# Side-chain edits in a nanobody against Microvirga phosphomevalonate kinase

The target is phosphomevalonate kinase from Microvirga: MTTFKIKSFADLEACFDEITEERLQDTARLLSSKGATDEEIRAEIAIQRQQFDRVKAEATGTARRGGESLQ

The starting nanobody, numbered sequentially rather than by an antibody scheme: EVQLVESGGGLVQPGGSLRLSCAASGRTDSIFSMGWFRQAPGKGRELVASILTKNGDTYYPDSVEGRFTISRDNAKRMVYLQMNSLRAEDTAVYYCAAFALPPGGPMESYWGQGTQVTVSS

All structures here are models, and every effect on binding is computed from them rather than measured.

## 1. S33T

Ser33, in the binder's CDR1, only grazes the target's Phe16. With S33T, the predicted stability of the complex is essentially unchanged, so the starting design remains the baseline. Threonine rests more fully against Phe16, but the binder's Phe99 loses contact with the target's Val55, which may cancel any gain.

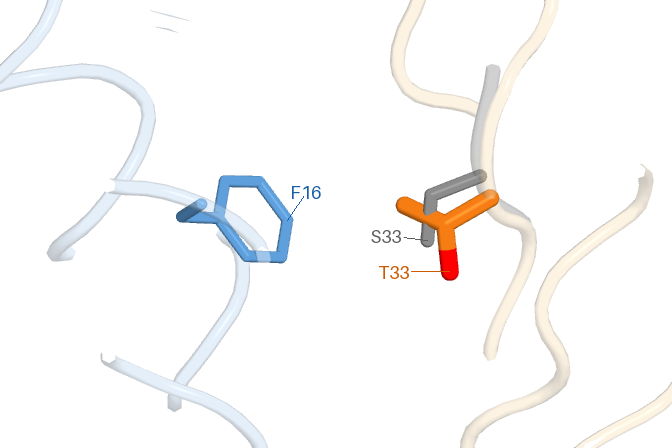
S33T beside the target's Phe16, with the old side chain gray, the new one orange and target residues blue. Dashes in these pictures mark polar contacts in a single prediction; the text counts only contacts that most of the models share.

## 2. Y59R

Tyr59 in CDR2 lies against the target's Ile6, Ser8, Phe9 and Leu12. The calculation disfavors Y59R, and the baseline stands. The mutant cannot be placed reliably on the target; a flexible, charged side chain is probably a poor substitute for a ring on this largely nonpolar patch.

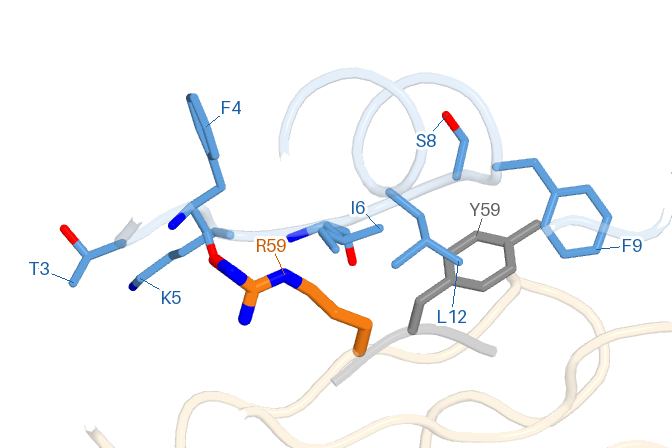
Y59R with target residues Thr3 to Ile6, Ser8, Phe9 and Leu12.

## 3. S33N

This edit replaces Ser33, at the margin of the target's Phe16, with asparagine. It is predicted to stabilize the complex, and the mutant becomes the baseline. Asn33 sits against Phe16, and its flat amide may suit the ring. Threonine reaches the same residue, however, so contact alone does not explain the gain.

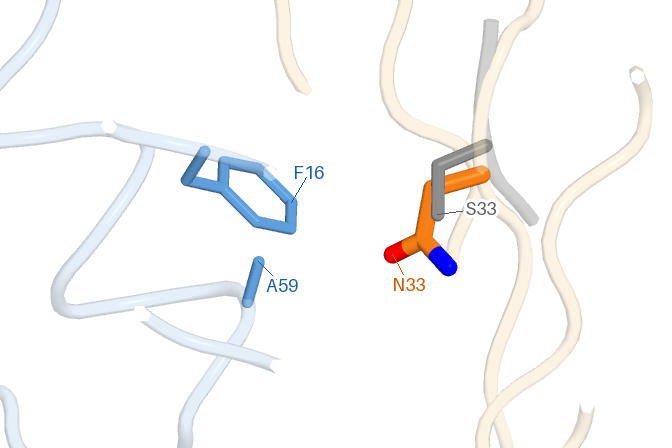
S33N with the target's Phe16 and Ala59.

## 4. F32L

In CDR1, Phe32 contacts the target's Phe16 and Ile19. F32L is strongly disfavored by the calculation and is dropped. Leucine keeps Ile19 but no longer reaches Phe16, although that difference does not by itself account for so large a penalty.

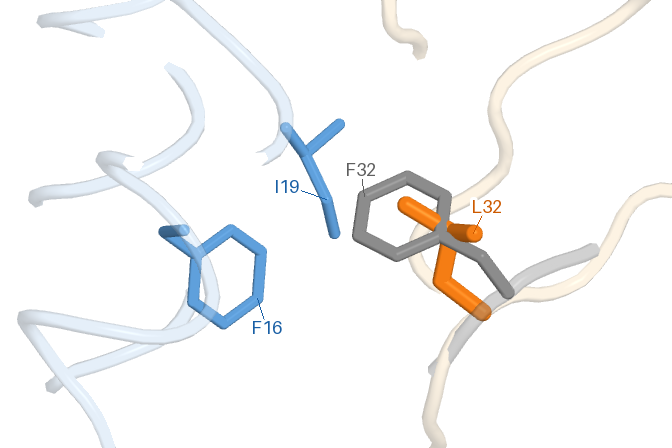
F32L with the target's Phe16 and Ile19.

## 5. F32W

Here tryptophan takes the place of Phe32, against the same target residues. The edit is predicted to destabilize the complex, leaving the baseline as it is. Trp32 retains both Phe16 and Ile19, so the contacts offer no explanation, though the larger ring may fit awkwardly.

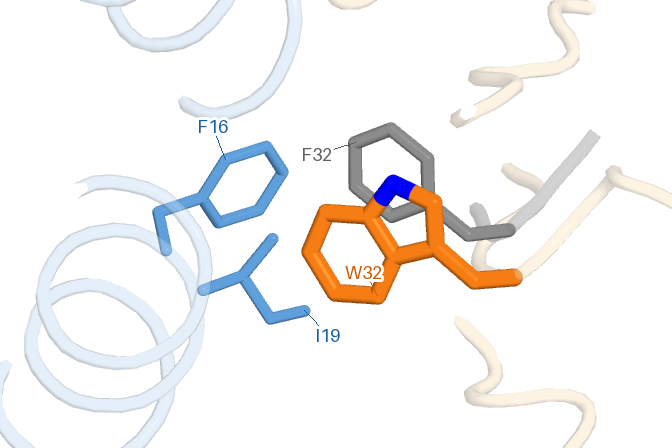
F32W with the target's Phe16 and Ile19.

## 6. T58V

Thr58 in CDR2 makes only glancing contact with the target's Lys5 and Ile6. The calculation is indifferent to T58V, which is not retained. Val58 leans on Lys5 and forms backbone-to-backbone hydrogen bonds with the target's Phe4 and Ile6. Valine's taste for extended conformations may encourage this pairing, but no net benefit follows.

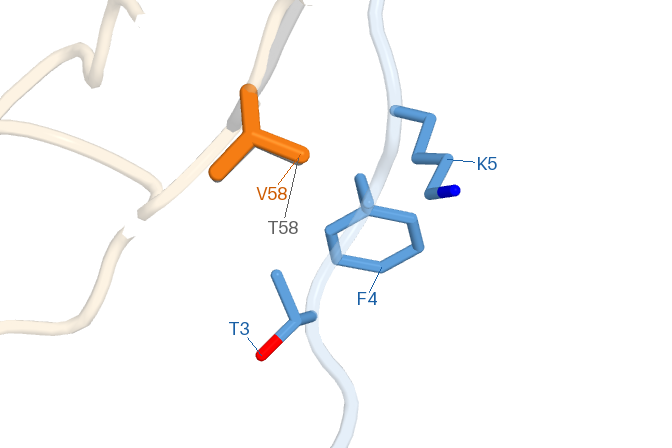
T58V with the target's Thr3, Phe4 and Lys5.

## 7. L52G

Leu52, also in CDR2, rests on the target's Ile6 in the baseline. Removing its side chain with L52G is predicted to destabilize the complex greatly, and leucine stays. No dependable binding arrangement emerges, plausibly because glycine leaves a hydrophobic contact unfilled.

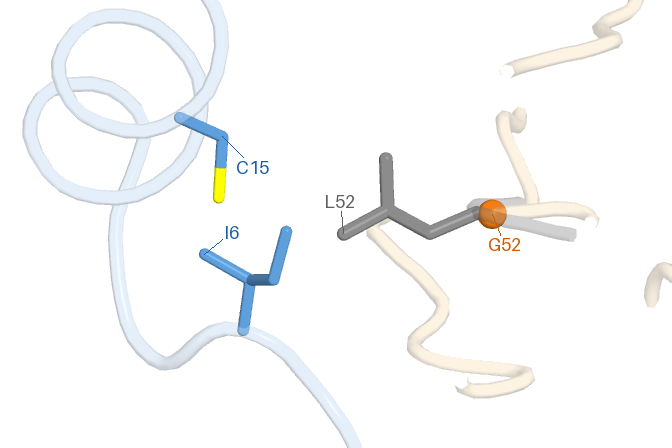
L52G laid onto the earlier design's pose, with the target's Ile6 and Cys15.

## 8. F99L

Phe99 in CDR3 spans the target's helical residues Val55, Glu58 and Ala59. The calculation weighs heavily against F99L, so the baseline holds. The mutant's position on the target is uncertain, which suggests that a smaller aliphatic group cannot cover this surface as the ring does.

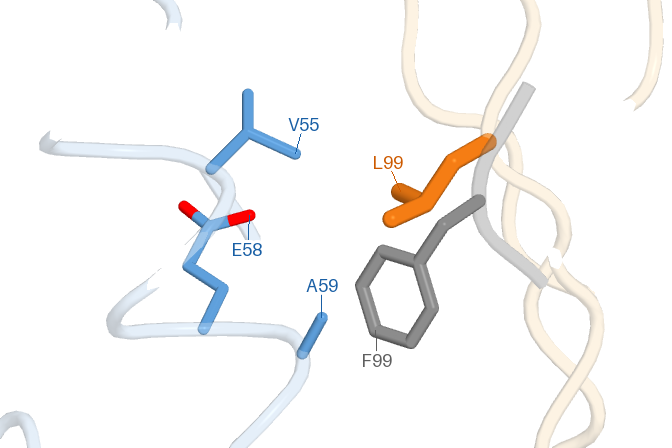
F99L with the target's Val55, Glu58 and Ala59.

## 9. S109Q

The CDR3 residue Ser109 makes a hydrogen bond with the target's Glu58. A large destabilization is predicted for S109Q, and the edit is discarded. Glutamine still touches Glu58 but loses the bond, probably because it is too long to position its donor group.

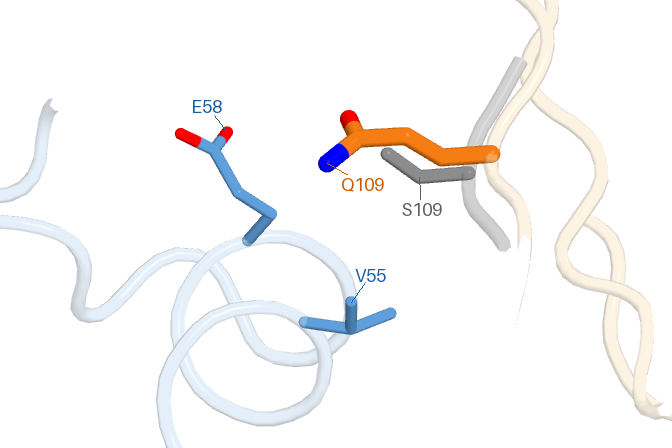
S109Q with the target's Val55 and Glu58.

## 10. L52E

This mutant puts glutamate in place of Leu52, next to the target's Ile6. It is strongly disfavored by the calculation and is set aside. As with glycine, the model cannot settle on a placement. Together these mutants suggest that the site needs nonpolar bulk, which a charged side chain supplies poorly.

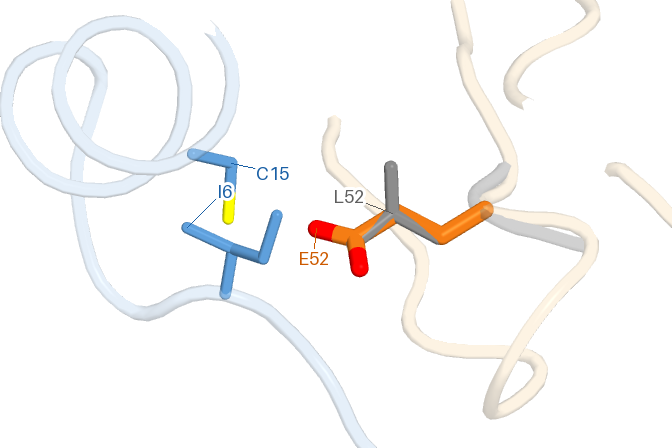
L52E laid onto the earlier design's pose, with the target's Ile6 and Cys15.

## 11. L101E

Leu101 in CDR3 lies against the target's Arg23 and Phe52. L101E is predicted to destabilize the complex and is not kept. Glutamate forms a salt bridge with Arg23 but gives up Phe52; the ion pair apparently does not repay the lost hydrophobic packing and the cost of shedding water.

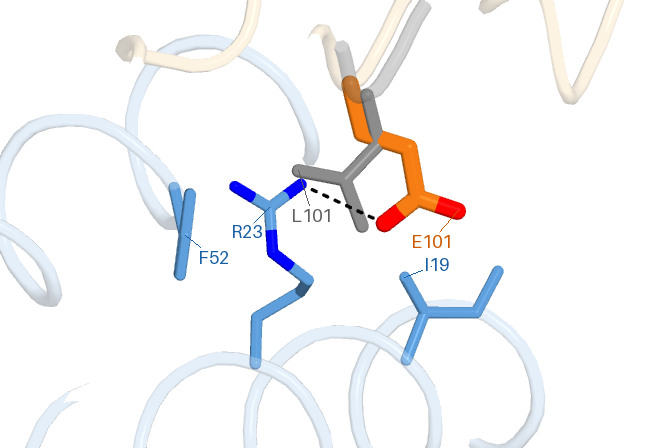
L101E with the target's Ile19, Arg23 and Phe52.

## 12. S109D

Aspartate now replaces Ser109, the hydrogen-bond partner of the target's Glu58. The calculation disfavors the edit, and serine remains. Asp109 gains a salt bridge with the target's Arg54, while the binder's Asn55 bonds to the backbone of the target's Phe4. Trading the Glu58 bond for a close approach of negative charges likely outweighs both.

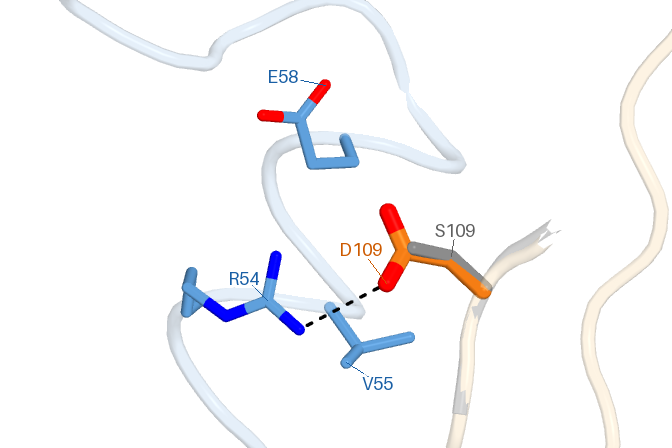
S109D with the target's Arg54, Val55 and Glu58.

## 13. Y59W

Y59W enlarges the ring that meets the target's Ile6, Ser8, Phe9 and Leu12. Predicted stability hardly shifts, and the baseline keeps tyrosine. Trp59 contacts only Ser8 and Phe9, suggesting that an aromatic group there matters more than its exact footprint.

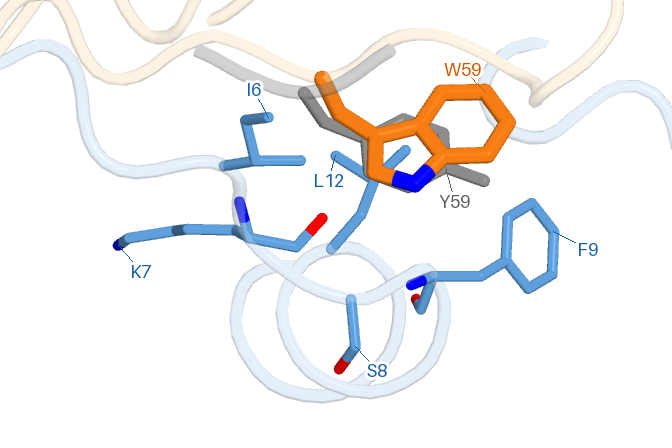
Y59W with the target's Ile6, Lys7, Ser8, Phe9 and Leu12.

## 14. G104R

Gly104 in CDR3 just brushes the target's Arg23. G104R is favored by the calculation and joins Asn33 in the baseline. The arginine itself only skims the target's Arg23 and Leu30. However, the binder's Pro106 gains contact with the target's Gln48 and Phe52, and its Met107 with Ile19, so the benefit may come from a better-seated loop.

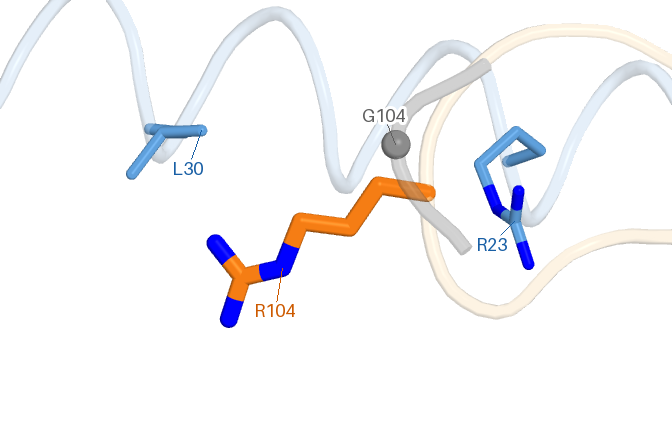
G104R with the target's Arg23 and Leu30.

## 15. P106L

Pro106 in CDR3 now nestles against the target's Gln48, Gln51 and Phe52. The complex is predicted to be destabilized by P106L, so proline is retained. Leucine keeps these partners, but the binder's Leu101 parts from the target's Ile19, and its Ser109 from Val55. Proline's rigidity probably helps hold its neighbors in place.

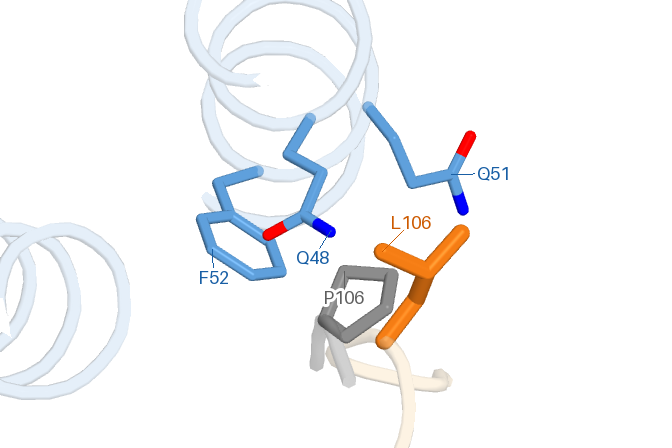
P106L with the target's Gln48, Gln51 and Phe52.

## 16. Y59D

In the current baseline, Tyr59 touches the target's Ser8 and Phe9. Y59D is heavily disfavored by the calculation and goes no further. The binder adopts a different pose, with Asp59 against the target's Lys7. Alongside the arginine and tryptophan mutants, this points to a preference for a ring over either charge.

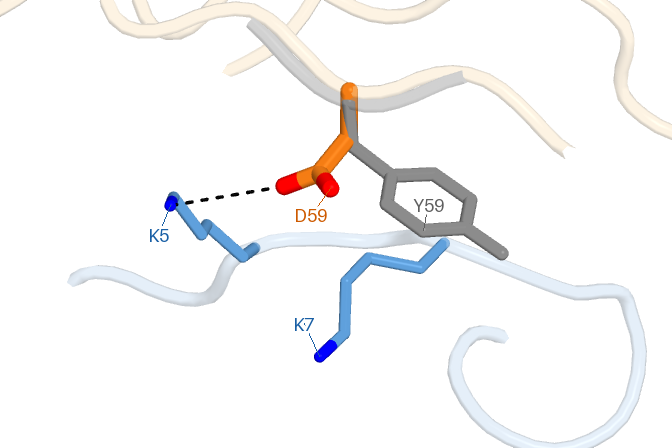
Y59D with the old binder laid onto the new pose, showing the target's Lys5 and Lys7.

## 17. F32K

Phe32, still against the target's Phe16 and Ile19, is changed to lysine. The edit is predicted to stabilize the complex and is carried forward.

Lys32 touches only Ile19, as the disfavored leucine did in an earlier baseline, so local packing does not explain the result. Elsewhere, the binder's Thr58 pairs its backbone with the target's Phe4 and Ile6, and its Glu65 forms a salt bridge with the target's Lys5, while Ser109 loses contact with the target's Val55. A small repositioning may be responsible, although similar backbone pairing brought no gain with T58V.

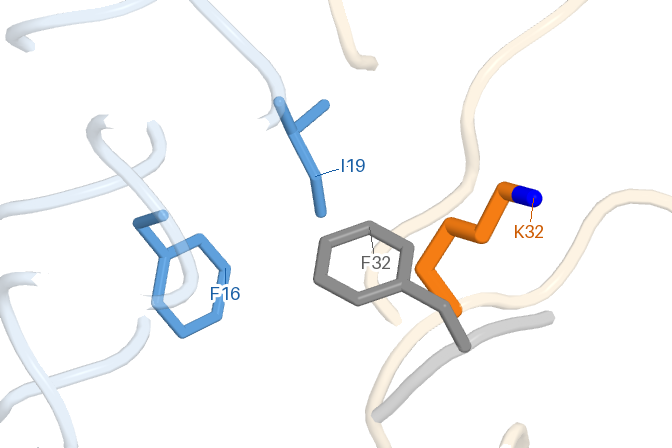
F32K with the target's Phe16 and Ile19.

## The final design

The best design combines S33N, G104R and F32K. The calculation strongly favors it over the start and models its interface with confidence.

Its sequence is: EVQLVESGGGLVQPGGSLRLSCAASGRTDSIKNMGWFRQAPGKGRELVASILTKNGDTYYPDSVEGRFTISRDNAKRMVYLQMNSLRAEDTAVYYCAAFALPPRGPMESYWGQGTQVTVSS

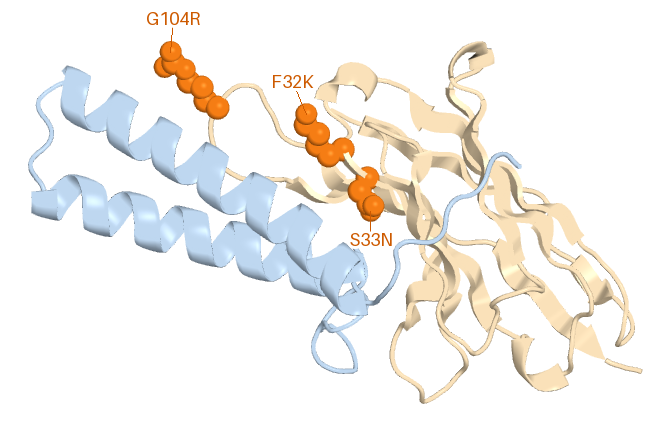
The final complex, with the target pale blue, the binder pale orange and side chains that differ from the start as orange spheres.

## What the predictions favor

Along the target's helix from Gln48 to Thr60, the predictions favor binder residues that supply close packing and a well-placed hydrogen bond. These are aromatic Phe99 over Val55 and Ala59, hydrophobic Leu101 and rigid Pro106 against Phe52, and small, neutral Ser109 bonded to Glu58. The binder's Met107, Phe37, Leu47 and Trp111 also contact this helix, and the CDR3 backbone bonds to the target's Arg23, but their contributions are not tested directly.

Toward the target's N terminus, the predictions favor nonpolar bulk at binder position 52, beside Ile6 and Cys15, and tyrosine or tryptophan at 59, beside Phe9. Near the target's Phe16 and Ile19, they prefer Asn33 and Lys32 in the binder, and near its Leu30 they prefer Arg104. The last two may act indirectly.

The edits to avoid are those that shrink binder positions 52 or 99, put leucine or tryptophan at 32, replace Pro106 with leucine, or lengthen Ser109. Added charge is disfavored at 52, 59, 101 and 109, even where it creates a salt bridge.